# Nanobody variants against a dinitrogenase iron-molybdenum cofactor biosynthesis domain-containing protein

The target is a bacterial dinitrogenase iron-molybdenum cofactor biosynthesis domain-containing protein, or possibly one domain of it.

Target sequence: MKVILIGEHDKGLGTPFPASTVSGKRRRTIIADVGLNCALGNAFIFVMGGKTHPNDLTSMTAGFDVVVALGAVAENACIEQGISPTRLPHPAVRGQAQLAALRDGLGALAIRQRGGGQ

Starting nanobody, numbered sequentially rather than by an antibody scheme: DVQLVESGGGLVNPGGSLRLSCAASGRLSDFLWVGWFRQAPGKEREFVVAISRNGGIVDAVSLEGRFTISRDNAKNTVYLQINSLRPEDTAVYYCASQDGRRPRNPTPESGYDYWGQGTLVTVSS

Predicted starting complex, target first:
């Protein structure tokens, strides 16, 4: 089962979910803890002048079995391009309930990826 | 018809950094995805990171964000910055490109039409 996680943007750092950011570090830590094998991408990139530009999500998500949108902005970008993602909380949320929901959602995907009965 | 030439590989100490280059003979804007793959001794070739012609990036979660891809359309070159190098990063690194006429998943090597010869990165242990 091939999984891709779509975040909002890379804050201009040139990599999805940069480890130098709080959200990037938190997200990569959770994924490692739950053992999910996935690709990482963003709905938008920063361009000159602090503007954002939408990525081609149809191409980016092509051939993945599960597309996960992390937060409303990523979800809306997917929907606008005809993609029906699974929505999970944005990695920068501060509430313990939302963090638990993110971890639980990614954990459930990891279990399904390992064969659903392992 | 399309040529990709990697460069910048070499011997480096653990914790070090390298910047790899992939020079293309054609225009980068004609490719939907340009990706980096690597093959460690005795292992299968694996996906590292890819960049789309619009600047979208997909990377492999297992690499912990230590790999940064960028592109320079004026130089027809894609770069891979590798930070915090570990002995496990020792591999031949390949650049590959996807013809832009049909969207395909950027992570499997079967989605790529043109391949470079590879450049060797050795991280001393």
């Amino acid at each position: 089962m091939k999984v891709i996680l779509i975040g909002e943007h890379d804050k201009g750092l040139g990599t999805p979910f940069p480890a130098s950011t709080v959200s990037g570090k938190r997200r990569r830590t959770i994924i490692a803890d739950v053992g999910l094998n996935c690709a990482l991408g963003n709905a938008f990139i920063f361009v000159m002048g602090g503007k954002t530009h939408p990525n081609d999500l149809t191409s980016m998500t092509a051939g993945f079995d599960v597309v996960v949108a992390l937060g409303a902005v990523a979800e809306n970008a997917c929907i606008e391009q005809g993609i029906s993602p699974t929505r999970l909380p944005h990695p920068a949320v501060r509430g313990q309930a939302q963090l638990a929901a993110l971890r639980d959602g990614l954990g459930a995907l990891a279990i399904r990826q390992r064969g659903g009965g392992q | 018809d399309v040529q990709l030439v990697e460069s910048g590989g070499g011997l480096v100490n653990p914790g070090g950094s390298l910047r790899l280059s992939c020079a293309a003979s054609g225009r980068l804007s004609d490719f939907l995805w340009v990706g980096w793959f690597r093959q460690a001794p005795g292992k299968e070739r694996e996906f590292v990171v890819a960049i789309s012609r619009n600047g979208g990036i997909v990377d492999a979660v297992s690499l912990e964000g230590r790999f940064t891809i960028s592109r320079d359309n004026a130089k027809n070159t894609v770069y891979l910055q590798i930070n915090s190098l570990r002995p496990e990063d020792t591999a031949v690194y390949y650049c590959a490109s996807q013809d832009g006429r049909r969207p395909r998943n950027p992570t499997p090597e079967s989605g790529y039409d043109y391949w470079g010869q590879g450049t060797l990165v050795t991280v001393s242990s």

Every structure and effect described here is predicted, and none comes from measurement.

1. Pro103Ser/Thr107Val alters the binder's CDR3, where Pro103 grazes target Ser59 and Thr107 grazes target Ala39 and Phe64. The variant scores about level with the starting design, which remains the baseline. Val107 packs against target Phe64, as suits a methyl replacing a hydroxyl, but the added contact brings no evident gain.

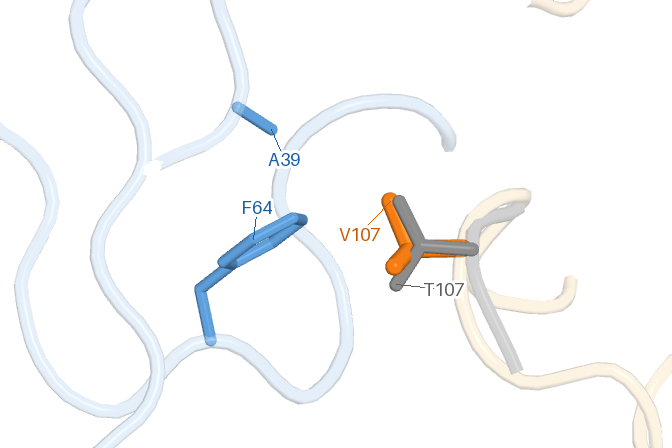
Thr107Val beside target Ala39 and Phe64, with the old side chain gray, the new one orange and target residues blue. Only one of the repeated predictions is pictured each time, with dashes for its possible hydrogen bonds; the text goes by what most predictions agree on, which may be fewer bonds.

2. Leu32Tyr/Asn105Trp introduces two aromatics. In CDR1, Leu32 rests on target Ser59; in CDR3, Asn105 hydrogen-bonds to the backbone of target Ala62 and contacts target Phe64. The calculation strongly disfavors the pair. No reliable binding pose emerges, perhaps because of added bulk or loss of the asparagine amide.

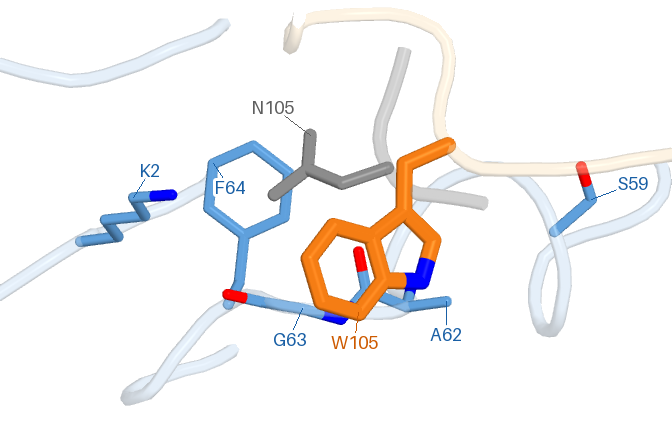
Asn105Trp with target Lys2, Ser59, Ala62, Gly63 and Phe64.

3. Phe31Leu changes a CDR1 residue with no lasting target contact. It is predicted to be harmless but no improvement, and is not kept. Leucine makes no lasting contact either, which probably explains the indifference.

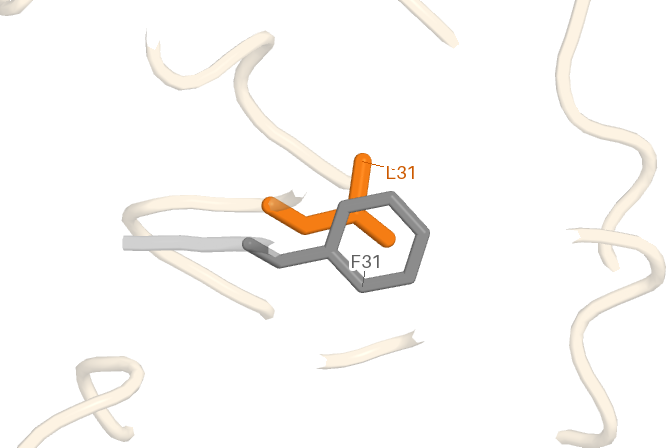
Phe31Leu, with no target residue near enough to draw.

4. Thr107Val/Glu109Ser changes the threonine that brushes target Ala39 and Phe64, and a CDR3 glutamate off the interface. The result scores about the same as the baseline, which stands. Ser109 stays clear of the target, and Val107 again meets target Phe64, a contact that seems to add little.

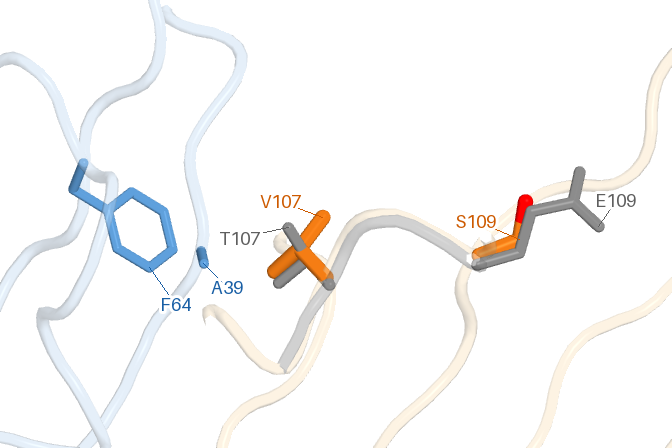
Thr107Val/Glu109Ser with target Ala39 and Phe64.

5. Ile57Val/Val58His alters CDR2, where Ile57 lies against target Gly14 and Pro16, and Val58 against target Ile4 and Met60. By the model, this variant is far less likely to bind. It cannot be placed with confidence. A polar ring may fit poorly between hydrophobic side chains, though shortening Ile57 could also contribute.

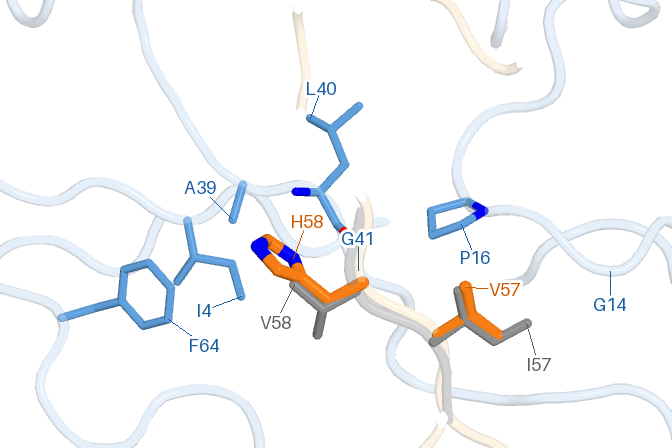
Ile57Val/Val58His overlaid on the baseline pose, near target Ile4, Gly14, Pro16 and Phe64.

6. Glu109Ala removes a negative charge from a residue with no persistent target contact. The calculation has no real preference, and the baseline is unchanged. Alanine also lacks a partner, consistent with a position outside the interface.

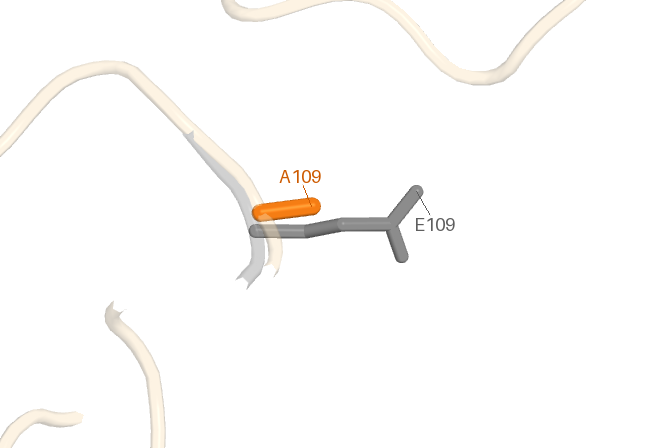
Glu109Ala, with no target residue within drawing range.

7. Leu32Asn/Pro108Ser replaces the leucine on target Ser59 and a CDR3 proline that makes no regular contact. The variant scores far above the baseline and takes its place. Asn32 lets go of the target, Ser108 grazes target Lys2, and the hydrogen bond from binder Asn105 moves from the backbone of target Ala62 to that of Gly63. Removing the rigid proline may let CDR3 settle differently, but this comparison does not separate the mutations.

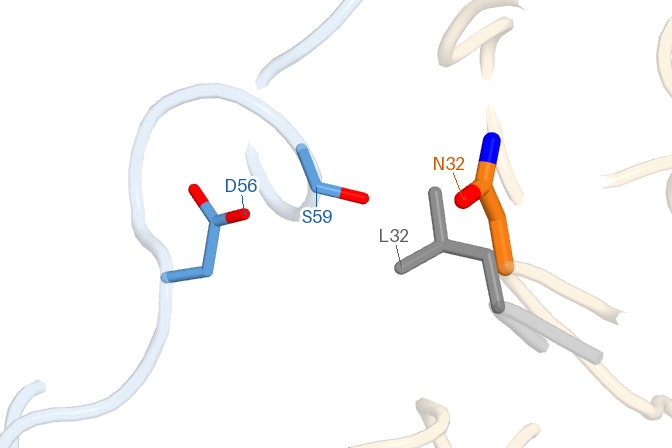
Leu32Asn with target Asp56 and Ser59.

8. Ile57His/Val58Trp puts rings in place of the isoleucine on target Gly14 and Pro16 and the valine on target Ile4 and Met60. The pair is predicted to be very harmful. No dependable pose is found, plausibly because this stretch of CDR2 lies too close to the target to accommodate them.

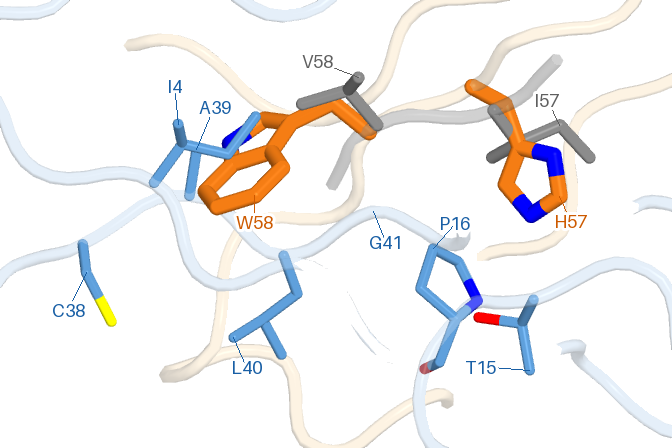
Ile57His/Val58Trp overlaid on the baseline pose, near target Ile4, Thr15, Pro16 and Leu40.

9. Val58Met changes only the valine that meets target Ile4 and Met60. It scores far below the baseline. Methionine keeps both partners and also reaches target Phe64, so hydrophobicity and extra contact are not enough. The site appears to need valine's compact, branched shape.

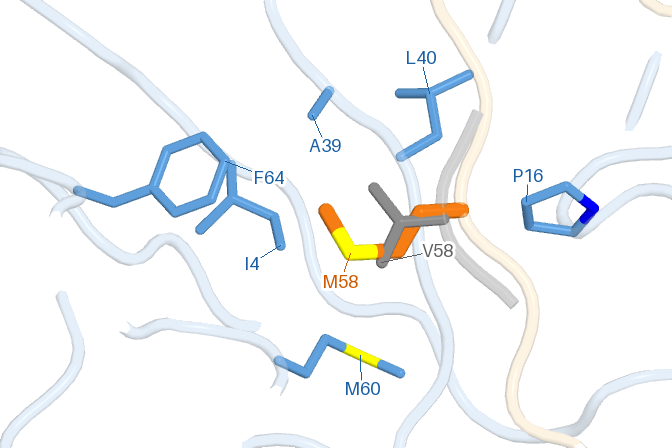
Val58Met among target residues including Ile4, Met60 and Phe64.

10. Asn54His/Gly55Gln enlarges two CDR2 residues at the rim of the interface. Both skim target Ile45, with the asparagine also near target Asp56 and the glycine near target Asn55. The variant is strongly disfavored by the calculation. The new residues only brush target Ile45 and Asn55, while framework Thr68 loses its packing against target Gly14. Replacing glycine may strain the loop, although histidine could share the blame.

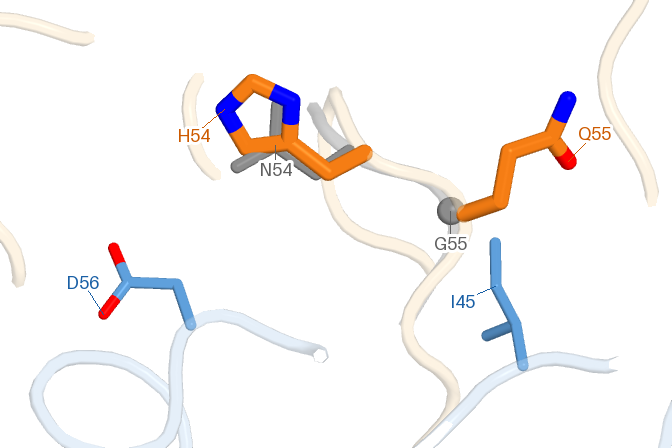
Asn54His/Gly55Gln with target Ile45 and Asp56.

11. Ile57Asn/Val58Ala makes the residue on target Gly14 and Pro16 polar and shrinks the one on target Ile4 and Met60. Binding is much less likely, by the model. There is no trustworthy pose, and lost hydrophobic packing is a reasonable explanation. Trimming this pair fares poorly, just as enlarging it does.

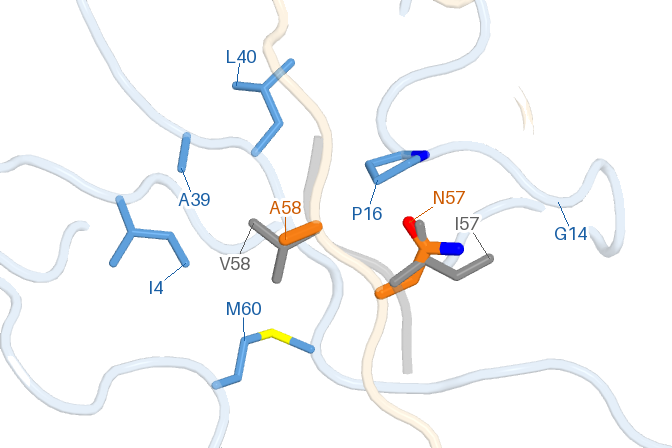
Ile57Asn/Val58Ala overlaid on the baseline pose, near target Ile4, Gly14, Pro16 and Met60.

12. Asn32Leu/Asn54Asp restores leucine where asparagine has no steady partner, and adds a charge to the residue skimming target Ile45 and Asp56. The calculation favors this variant, which becomes the baseline. Leu32 regains target Ser59, and Asp54 only grazes target Ile45. Either mutation could help. Since Asn32 proves dispensable, Pro108Ser looks the likelier source of the gain in variant 7.

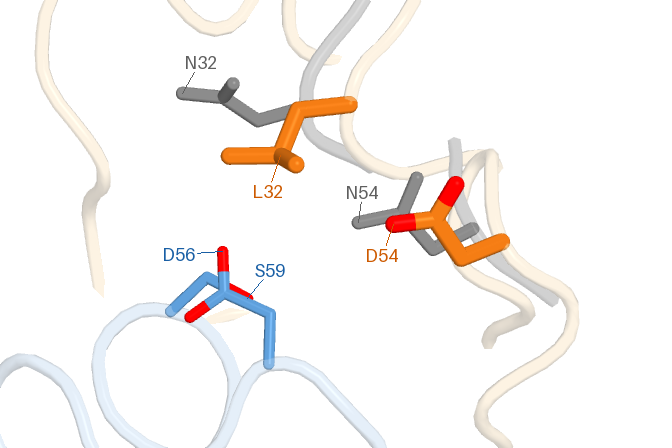
Asn32Leu/Asn54Asp with target Asp56 and Ser59.

13. Gly56Ser/Pro106Ala changes a CDR2 glycine lightly touching target Ile45, Asn55 and Met60, and a CDR3 proline seated on target Met60. It scores below the baseline. Ser56 hydrogen-bonds to target Asn55 and binder Asp54 to the backbone of target Asp56, but Ala106 loses contact and binder Thr68 leaves target Gly14. The new polar bonds may not repay the lost packing or altered loop shape.

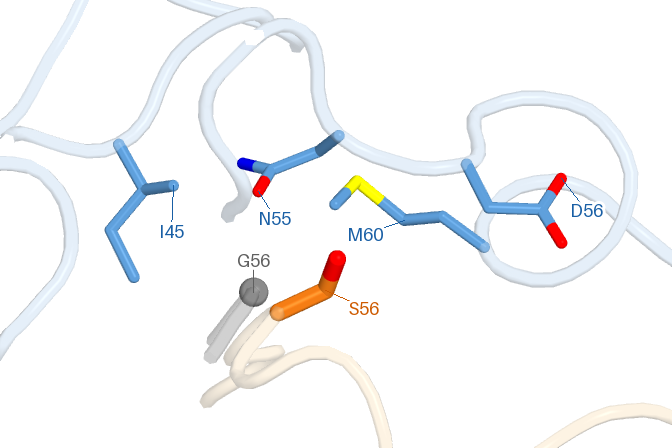
Gly56Ser with target Ile45, Asn55, Asp56 and Met60.

14. Glu109Ala is tried on the current baseline, where the glutamate still has no lasting target contact. It is predicted to be helpful and is carried forward. Ala109 remains off the target, while framework Val61 gains packing against target Ala32. Local contacts do not explain the gain. The contrast with variant 6 suggests a dependence on background, perhaps on the neighboring Ser108.

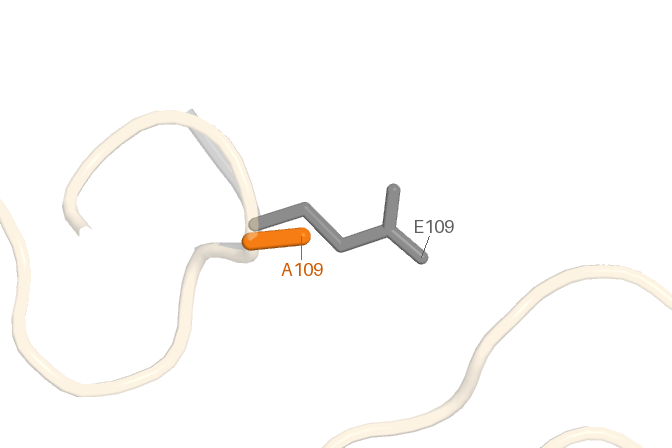
Glu109Ala, with no target residue close enough to show.

15. Leu32Phe/Ser108Thr enlarges the leucine on target Ser59 and the serine grazing target Lys2. The model makes this variant less likely to bind. Phe32 lies against target Asp56 instead, and Thr108 still grazes target Lys2. Binder Trp33 loses its packing with target Ser59, and binder Asn105 switches its side-chain hydrogen bond from target Gly63 back to Ala62. Either larger residue may be nudging the loops out of place.

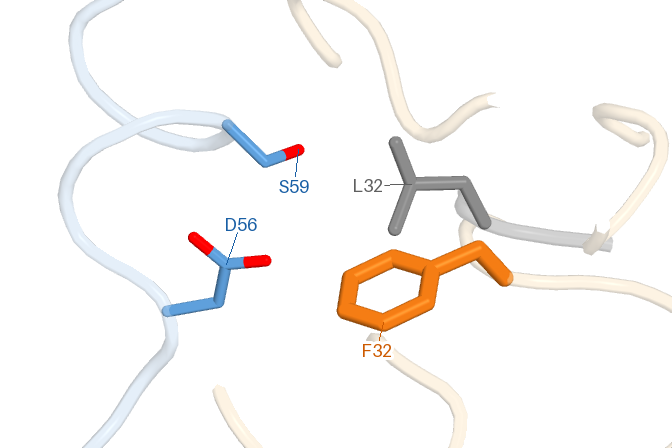
Leu32Phe with target Asp56 and Ser59.

16. Gly55Gln/Asn105Ile replaces the glycine skimming target Ile45 and Asn55, and the asparagine hydrogen-bonded to the backbone at target Ala62 and Gly63. The pair scores far below the baseline. Ile105 contacts target Lys2, Gly63 and Phe64 without those bonds. Framework Ile69 loses its backbone bond to target Gly14, and binder Asp54 approaches the like-charged target Asp56. Lost hydrogen bonding probably matters, but Gly55Gln, shared with variant 10, may too.

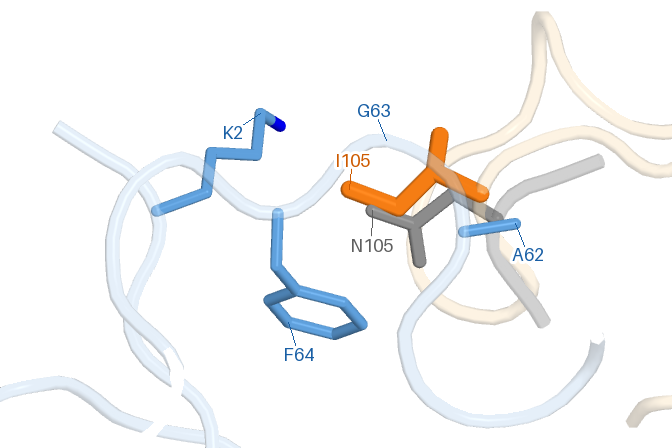
Asn105Ile with target Lys2, Ala62, Gly63 and Phe64.

17. Gly56Glu adds a charged side chain where glycine just reaches target Asn55 and Met60. This single mutation is predicted to be very harmful. The model finds no convincing pose. Crowding, repulsion from target Asp56 or loss of glycine's backbone freedom could each be responsible.

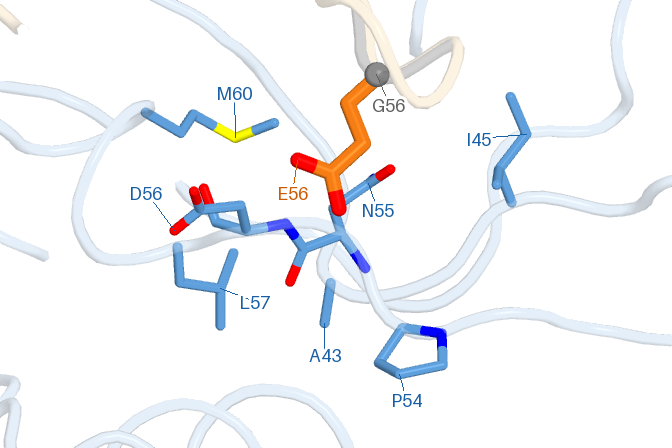
Gly56Glu overlaid on the baseline pose, near target Ile45, Asn55, Asp56 and Met60.

18. Asp54Asn reverts an aspartate that has no steady target contact in this baseline. The calculation disfavors the reversion, so aspartate stays. Asn54 brushes target Ile45 and Asp56, while binder Asp59 loses its hydrogen bond to target Thr15, and binder Val61 and Thr68 lose target Ala32 and Gly14, respectively. This isolates a benefit of Asp54, possibly an indirect one on how CDR2 sits.

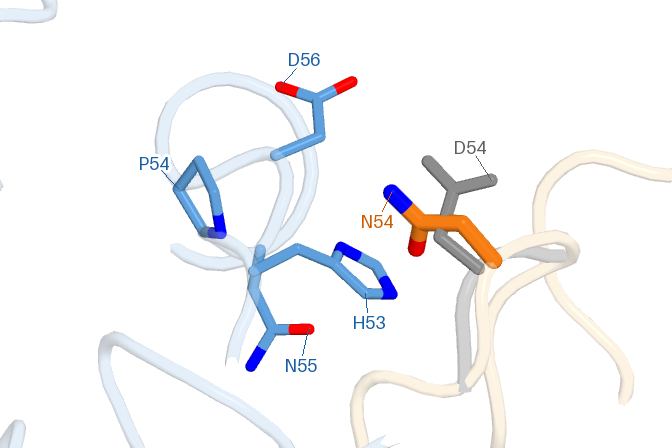
Asp54Asn with target His53, Pro54, Asn55 and Asp56.

The best design overall is variant 14, which differs from the start by Asn54Asp/Pro108Ser/Glu109Ala. It scores far above the starting design, and its interface is predicted with confidence.

Final sequence: DVQLVESGGGLVNPGGSLRLSCAASGRLSDFLWVGWFRQAPGKEREFVVAISRDGGIVDAVSLEGRFTISRDNAKNTVYLQINSLRPEDTAVYYCASQDGRRPRNPTSASGYDYWGQGTLVTVSS

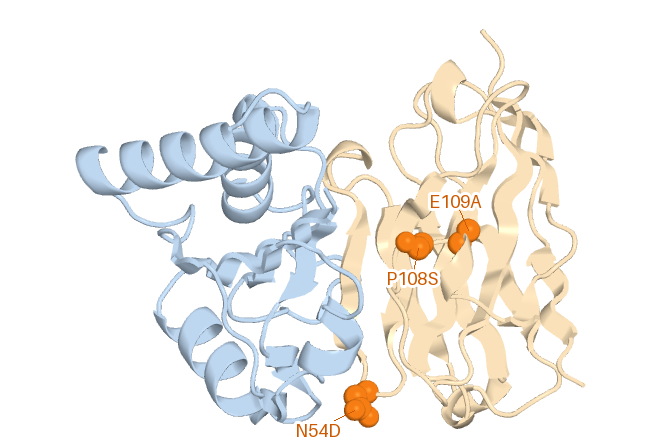
The final complex, with the target pale blue, the binder pale orange and side chains that differ from the start as orange spheres.

The predictions favor a binder that keeps branched hydrophobic side chains in CDR2: Ile57 on target Gly14 and Pro16, and especially Val58 on target Ile4 and Met60. Beside them, binder Asp59 forms a salt bridge with target Arg28 and hydrogen-bonds to target Thr15, and binder Val61 packs against target Ile31 and Ala32. The backbones of binder Asp59, Val61 and Ile69 pair with target Leu40, Cys38 and Gly14, respectively, though no variant tests these positions.

Around target Ser59 to Phe64, the favored design uses nonpolar packing from Leu32, Trp33, Pro103 and Pro106, with Thr107 on target Phe64 and the small polar Asn105 bonding to the target backbone. Its retained mutations, to Asp54, Ser108 and Ala109, lie at or beyond the edge of the interface and probably act indirectly. The predictions argue against resizing Val58 or putting glutamate at binder position 56. On the weaker evidence of paired mutations, they also discourage replacing Gly55, aromatics at position 32 and bulky hydrophobic residues at 105. Extra contact alone does not make a variant more likely to bind in the model.